Interviewer: The target is a BlaI/MecI/CopY family transcriptional regulator from Butyrivibrio, with this sequence: MKSYSLNTREKTIMELLWSSDTGLTSIEMLNKLDDADWNKLNIFRTINSLIDKDLIKVSGFEQYNTQYARRFTYSITQEEYAARLLEAGGLTFRSLGNIAMAMIKNDGDEDEDSREELIESLQEIIDNLKKESSEKNKQER

The starting design is a 90-residue minibinder: DEELEKLRREVLEEVDKYIRRIEETGASPEIIALFRRAADALRNYEFPEGDTLAEKEEKYLERADRLFNILDMEIQGRPGLGPRVEAFLQ

Predicted starting complex, target first:
């Protein structure tokens, strides 16, 4: 990771790709953005910048009739990127529960459903960590 | 035009990055030479005099994208690149 900072255009493309299951070609990005501020040139420049930062990669290409198009996808998930930003700011996994509670409180939707969702998410993390620890012990044997 | 020459430089820089990655995979000198010929086609590209700036940029990027696709296919090890590069050069 060469940089954690993204300009406005880079953030827009990353968010678009993070919401995509299959990745997108440049033309698909333009169509989804449907914004006069986007054109082929600034897409080209933004994609190149993100590739240089190792945040996106080519995942394949489309050939339809006579056209060729690279398909791009993220190299790291949105959660992985957020974790890197938190670590750069000095926060660690020890802060995870407090961060989750702060997010719910700041959203203004703190209620039984929101608390239940948090509990389930934390339980899933606990279960995954226990599974990972069990697998590591078996491999060491 | 400064904007068009900046675009040409940016495209050629990206092509060079691809070619260097292909060299690192151990591609034959013949393959590298073929891609360098394709890069020369973008270096020597003549922008149509009757087009607007935006049209010139768009057409150049469309041609460059065809080469980027071929370069990426080589990095991924896809066969049959010779005919694709020759078609690009036409």
């Amino acid at each position: 990771m060469k940089s954690y900072s993204l300009n406005t255009r880079e953030k827009t493309i990353m968010e678009l790709l993070w919401s995509s299951d299959t990745g997108l070609t440049s033309i698909e990005m333009l169509n989804k953005l449907d914004d006069a501020d986007w054109n082929k040139l600034n897409i080209f420049r933004t994609i190149n910048s993100l590739i240089d930062k190792d945040l996106i990669k080519v995942s394949g290409f489309e050939q339809y009739n006579t056209q060729y198009a690279r398909r791009f996808t993220y190299s790291i998930t949105q959660e992985e990127y957020a974790a890197r930003l938190l670590e750069a700011g000095g926060l660690t996994f020890r802060s995870l529960g407090n961060i989750a509670m702060a997010m719910i409180k700041n959203d203004g939707d703190e209620d039984e459903d929101s608390r239940e969702e948090l509990i389930e998410s934390l339980q899933e993390i606990i279960d995954n960590l226990k599974k990972e620890s069990s697998e590591k012990n078996k491999q060491e044997r | 035009d400064e904007e068009l020459e900046k675009l040409r430089r940016e495209v050629l820089e990206e092509v060079d990055k691809y070619i260097r990655r292909i060299e690192e995979t151990g591609a034959s000198p013949e393959i590298i030479a073929l891609f360098r010929r394709a890069a020369d086609a973008l270096r020597n590209y003549e922008f149509p005099e009757g087009d607007t700036l935006a049209e010139k940029e768009e057409k150049y990027l469309e041609r460059a994208d065809r080469l980027f696709n071929i370069l990426d296919m080589e990095i991924q090890g896809r066969p049959g690149l010779g005919p694709r590069v020759e078609a690009f050069l036409q």

How does it sit on the target?

Designer: All structures and binding effects here are computed predictions, not measurements. The binder uses helices 1 and 3. Its Leu7, Val11, Leu61 and Phe68 gather around the target's Phe44. Salt bridges join its Glu10 to target Arg45, Lys17 to target Asp52, Glu58 and Glu62 to target Lys40, and Asp65 to target Arg70. Further along, helix 3 lies against the target's strands.

Interviewer: What does Glu13Arg, in helix 1, do?

Designer: Predicted affinity is about the same. Glu13 has no steady target contact, while arginine forms a salt bridge with target Asp52. That residue already pairs with the binder's Lys17, so another partner may add little. The starting design stays.

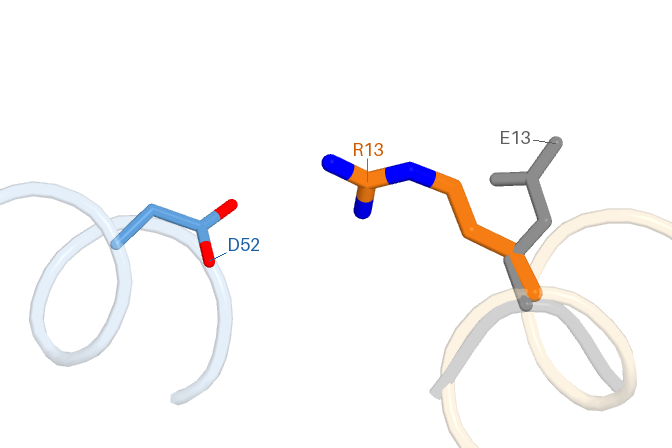
Glu13Arg and target Asp52, with the old side chain gray, the new one orange and the target residue blue. Each close-up shows one of several predicted models, with close polar atoms joined by dashes; the text follows the consensus of the predictions, so the two can differ.

Interviewer: And Glu10Pro/Glu58Met?

Designer: That brings a large predicted loss. The glutamates' salt bridges to target Arg45 and Lys40 are removed, and the binder cannot be placed reliably. Proline may also distort helix 1, but this step doesn't separate the mutations.

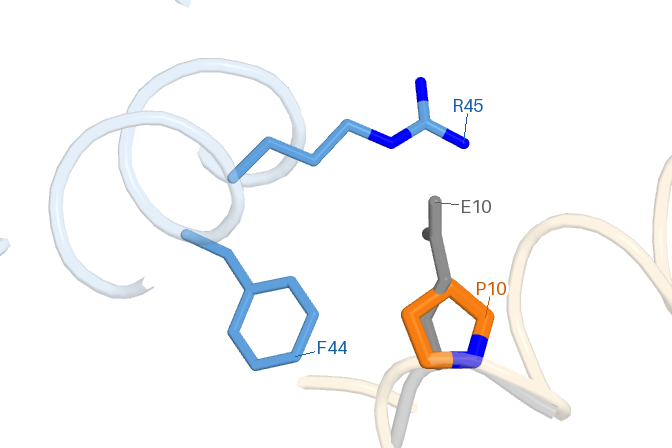
Glu10Pro, with the variant laid onto the earlier pose, beside target Phe44 and Arg45.

Interviewer: What about Tyr18Asp, in helix 1?

Designer: It ranks lower. Tyr18 hydrogen-bonds to target Arg70, and although aspartate offers a complementary charge, no dependable binding arrangement emerges. Perhaps it is too short to reach.

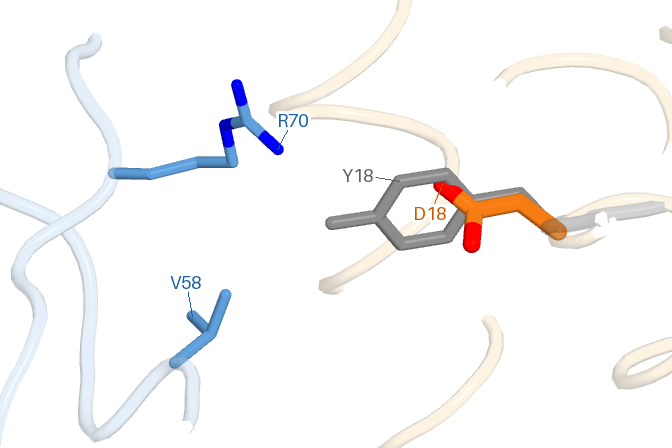
Tyr18Asp with target Val58 and Arg70.

Interviewer: How does Leu61Glu fare, in helix 3?

Designer: Predicted affinity is far lower. Leucine nestles against target Lys40, Leu41 and Phe44, whereas the variant's placement is uncertain. Burying a charge in that largely nonpolar patch probably costs more than the nearby lysine could repay.

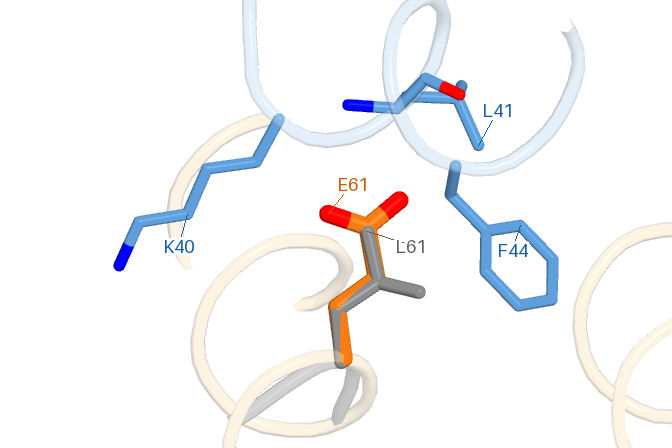
Leu61Glu, with the variant laid onto the earlier pose, beside target Lys40, Leu41 and Phe44.

Interviewer: And Lys17Tyr, in helix 1?

Designer: It is a much poorer predicted binder. Tyrosine cannot replace lysine's salt bridge with target Asp52, and the complex has no well-defined arrangement. That suggests the positive charge matters here.

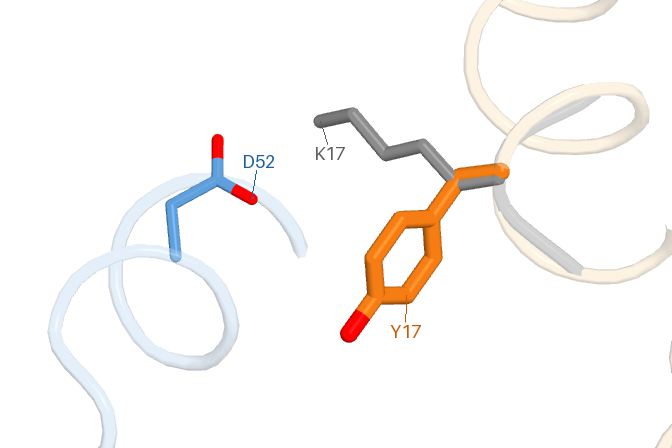
Lys17Tyr, with the variant laid onto the earlier pose, beside target Asp52.

Interviewer: What happens with Val11Ala/Tyr18Arg?

Designer: There is a predicted gain, and this becomes the best design so far. Alanine only grazes target Phe44, where valine rested against it. Arg18 gives up tyrosine's hydrogen bond to target Arg70 and puts a like charge near it, so the local contacts don't explain the gain.

Helix 3 might. The binder's Asp72 gains a salt bridge to target Arg70, and its Arg66 meets target Gln67. Its Asn69 shifts a hydrogen bond from the backbone of target Arg70 to the side chain, while losing its packing against target Tyr68 and Ala69. Neither mutation can be credited alone, and both carry forward.

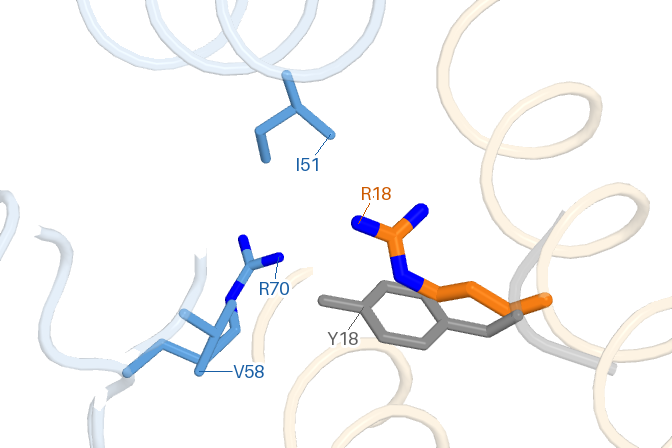
Tyr18Arg with target Ile51, Val58 and Arg70.

Interviewer: And Asp65Phe/Met73Gln, both in helix 3?

Designer: The pair ranks far lower. Asp65's salt bridge with target Arg70 is removed, and Met73, which lies against target Phe61 and Tyr68, becomes polar. Either could plausibly hurt, but the variant's position is too uncertain to read new contacts.

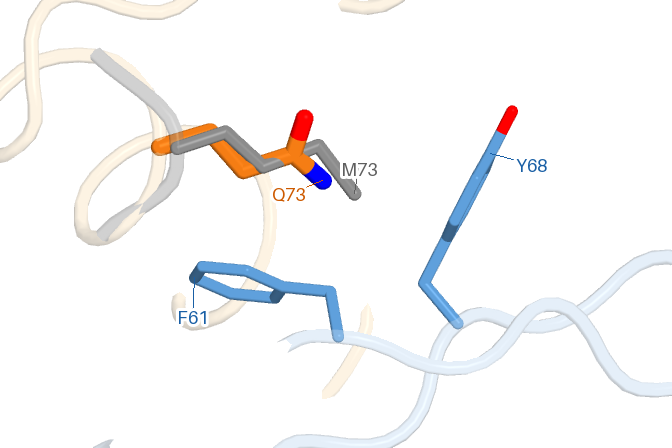
Met73Gln with target Phe61 and Tyr68.

Interviewer: What does Phe68Leu do in that helix?

Designer: It is predicted to boost binding and joins the best design so far. Phenylalanine touches target Phe44 and Arg70, while leucine keeps only Phe44. The binder's Asn69 now packs against target Arg70, and its Leu7 eases off target Leu41 and Phe44. A less bulky hydrophobic side chain may let helix 3 settle more comfortably.

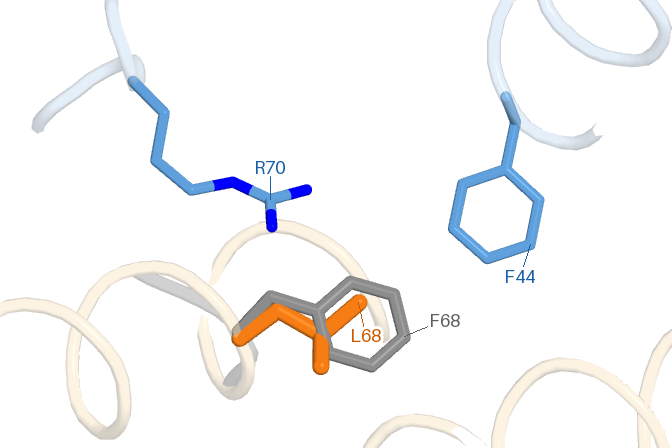
Phe68Leu with target Phe44 and Arg70.

Interviewer: How about its neighbours, Asn69Ser/Ile70Leu?

Designer: Predicted affinity is higher, so both carry forward. Serine keeps the hydrogen bond to the backbone of target Tyr68 but drops asparagine's contacts with target Arg70. Binder position 70 has no steady target contact before or after, while the binder's Asp72 gains packing against target Val58. Serine might relieve crowding, or leucine might favor the helix; their effects aren't separated.

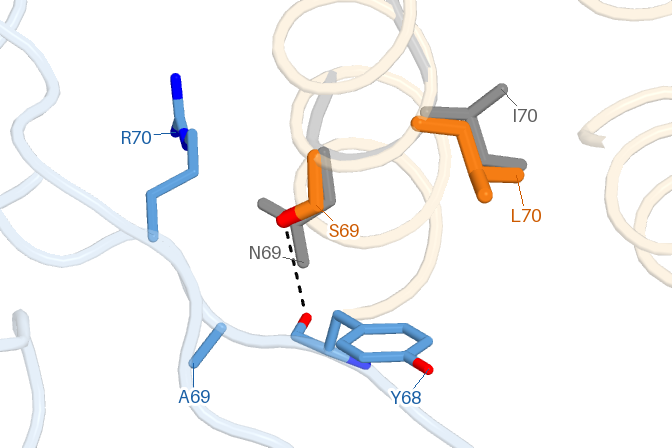
Asn69Ser/Ile70Leu with target Tyr68, Ala69 and Arg70.

Interviewer: And Asp72Asn, further along helix 3?

Designer: The predicted loss is large. Aspartate sits against target Val58, Phe61 and Arg70, forming a salt bridge with the arginine. The variant docks differently, with asparagine just brushing target Arg45. Since the side chains are similar in size, the missing charge is the likely cause.

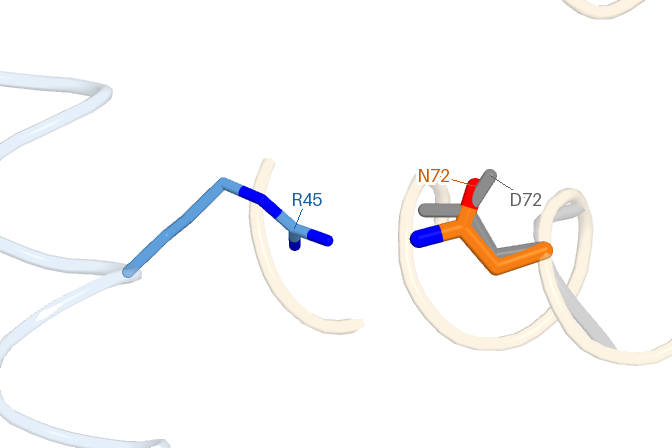
Asp72Asn, with the old binder laid onto the new pose, beside target Arg45.

Interviewer: What about Arg66His, in the same helix?

Designer: The ranking is essentially unchanged, so Arg66 stays. Histidine keeps the contact with target Gln67, adds packing against target Tyr68 and hydrogen-bonds to its backbone. Nearby binder residues gain contacts too. However, the binder's Asp72 loses packing against target Val58 and Arg70, and its Gln76 loses a hydrogen bond to that valine's backbone. The changes may cancel.

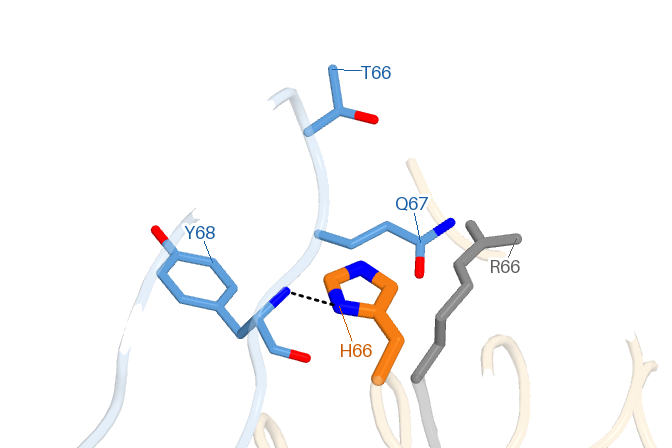
Arg66His with target Thr66, Gln67 and Tyr68.

Interviewer: How does Gln76Asp fare?

Designer: It is predicted to diminish binding. Glutamine, late in helix 3, hydrogen-bonds to the backbone of target Val58 and leans on target Phe61. Aspartate makes no lasting contact, and the binder shifts. It is shorter and lacks glutamine's hydrogen-bond donor, which may explain the loss.

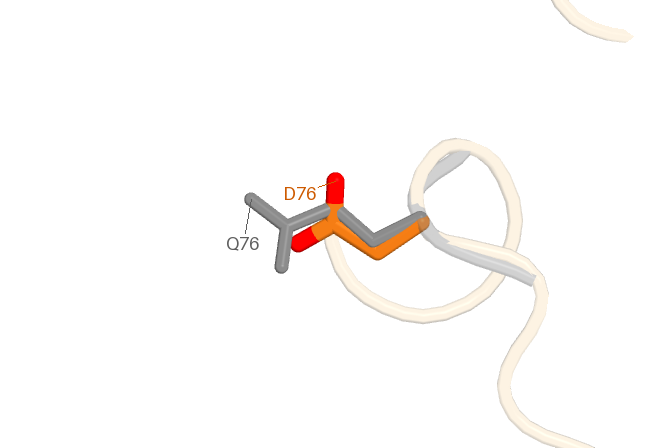
Gln76Asp, with the old binder laid onto the new pose and no target residue close enough to draw.

Interviewer: And Lys6Met/Asp72Glu?

Designer: That variant is a poorer predicted binder. In helix 1, methionine removes a like charge near target Arg45 but finds no steady partner. The binder sits differently, with Glu72 pairing with target Arg45 instead of Arg70. Charge alone may not suffice at binder position 72, though the accompanying mutation leaves that uncertain.

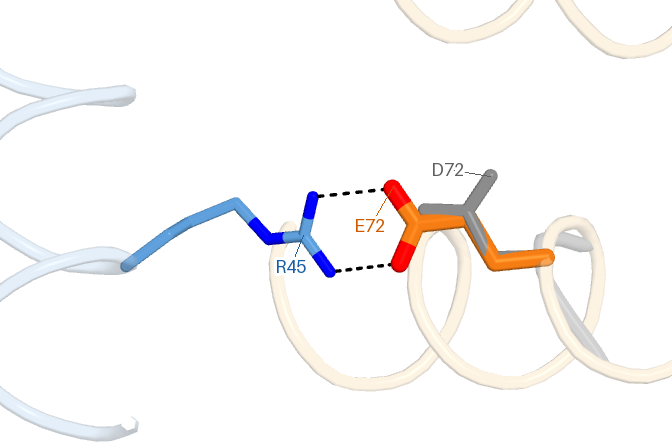
Asp72Glu, with the old binder laid onto the new pose, beside target Arg45.

Interviewer: What does Leu7Phe do, in helix 1?

Designer: Predicted affinity is lower. The ring presses against target Leu41 and Phe44, which leucine only skims, but the binder's Leu61 loses its contact with target Leu41. The added bulk may displace more useful packing.

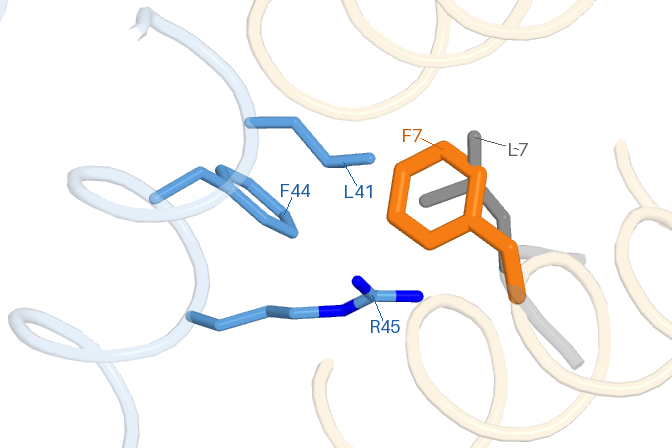
Leu7Phe with target Leu41, Phe44 and Arg45.

Interviewer: And Leu68Val, in helix 3?

Designer: It ranks lower. Leucine rests on target Phe44, whereas valine meets target Arg45 in a changed binding arrangement. Leucine seems to fit between the extremes: phenylalanine may be too bulky, and valine too short or less suited to a helix.

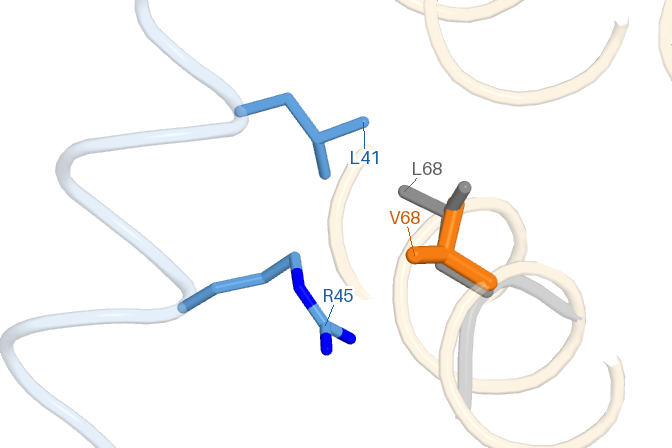
Leu68Val, with the old binder laid onto the new pose, beside target Leu41 and Arg45.

Interviewer: What happens with Met73Gln/Gln76Ala?

Designer: The step gives a predicted loss. Methionine's packing against target Phe61 and Tyr68 disappears, as do Gln76's contacts with target Val58 and Phe61. The binder repositions, and neither replacement holds a contact. This end of helix 3 probably anchors it to the strands, though each mutation's share is unknown.

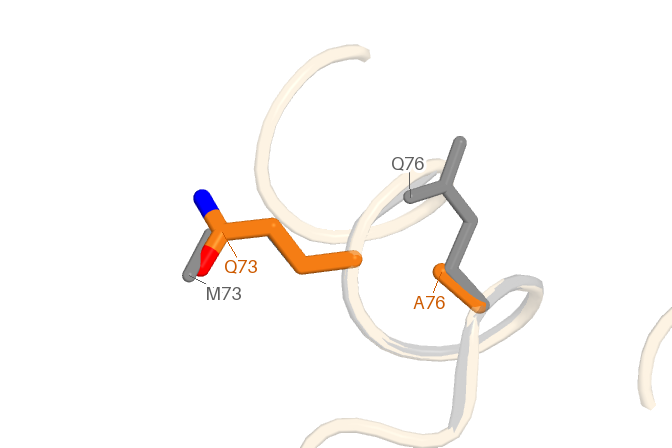
Met73Gln/Gln76Ala, with the old binder laid onto the new pose and no target residue close enough to draw.

Interviewer: And Glu58Arg/Ser69Ala, both in helix 3?

Designer: Predicted affinity hardly moves, so neither is kept. Arginine loses glutamate's salt bridge and scarcely reaches target Lys40, but the binder's Asp65 now pairs with that lysine and its Glu62 packs against it. Alanine trades serine's hydrogen bond for packing against target Tyr68 and Arg70. The new contacts may compensate for the old.

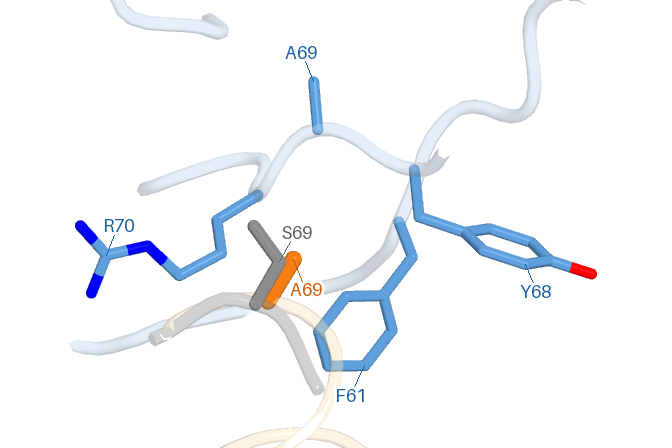
Ser69Ala with target Phe61, Tyr68, Ala69 and Arg70.

Interviewer: Which design ranks highest overall?

Designer: The one carrying Val11Ala/Tyr18Arg/Phe68Leu/Asn69Ser/Ile70Leu, a far better predicted binder than the start. Its sequence is: DEELEKLRREALEEVDKRIRRIEETGASPEIIALFRRAADALRNYEFPEGDTLAEKEEKYLERADRLLSLLDMEIQGRPGLGPRVEAFLQ

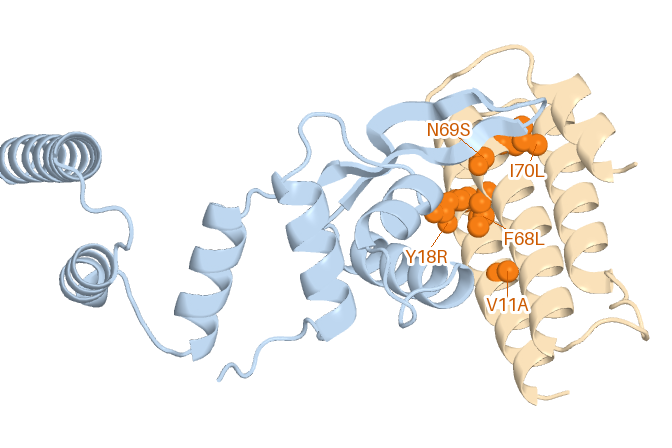
The whole final complex, with the target pale blue, the binder pale orange and side chains that differ from the start as orange spheres.

Interviewer: So what does this target want from a binder?

Designer: The predictions favor moderately sized hydrophobic side chains against target Phe44, supplied by the binder's Leu61 and Leu68. Around them, they favor complementary charges, most clearly Lys17 for target Asp52 and Asp72 for target Arg70. The binder's Glu10 and Asp65 also form salt bridges, though the evidence for them comes from paired mutations.

Along the strands, they favor Gln76 reaching the backbone of target Val58, probably a nonpolar Met73 against target Phe61 and Tyr68, and possibly a small residue at binder position 69.

On the binder, they argue against a negative charge at 61, aspartate at 18 or 76, phenylalanine at 7 or 68, valine at 68, neutralizing 17 or 72, and probably proline within helix 1. Extra contacts alone need not raise predicted affinity, especially when they displace existing ones.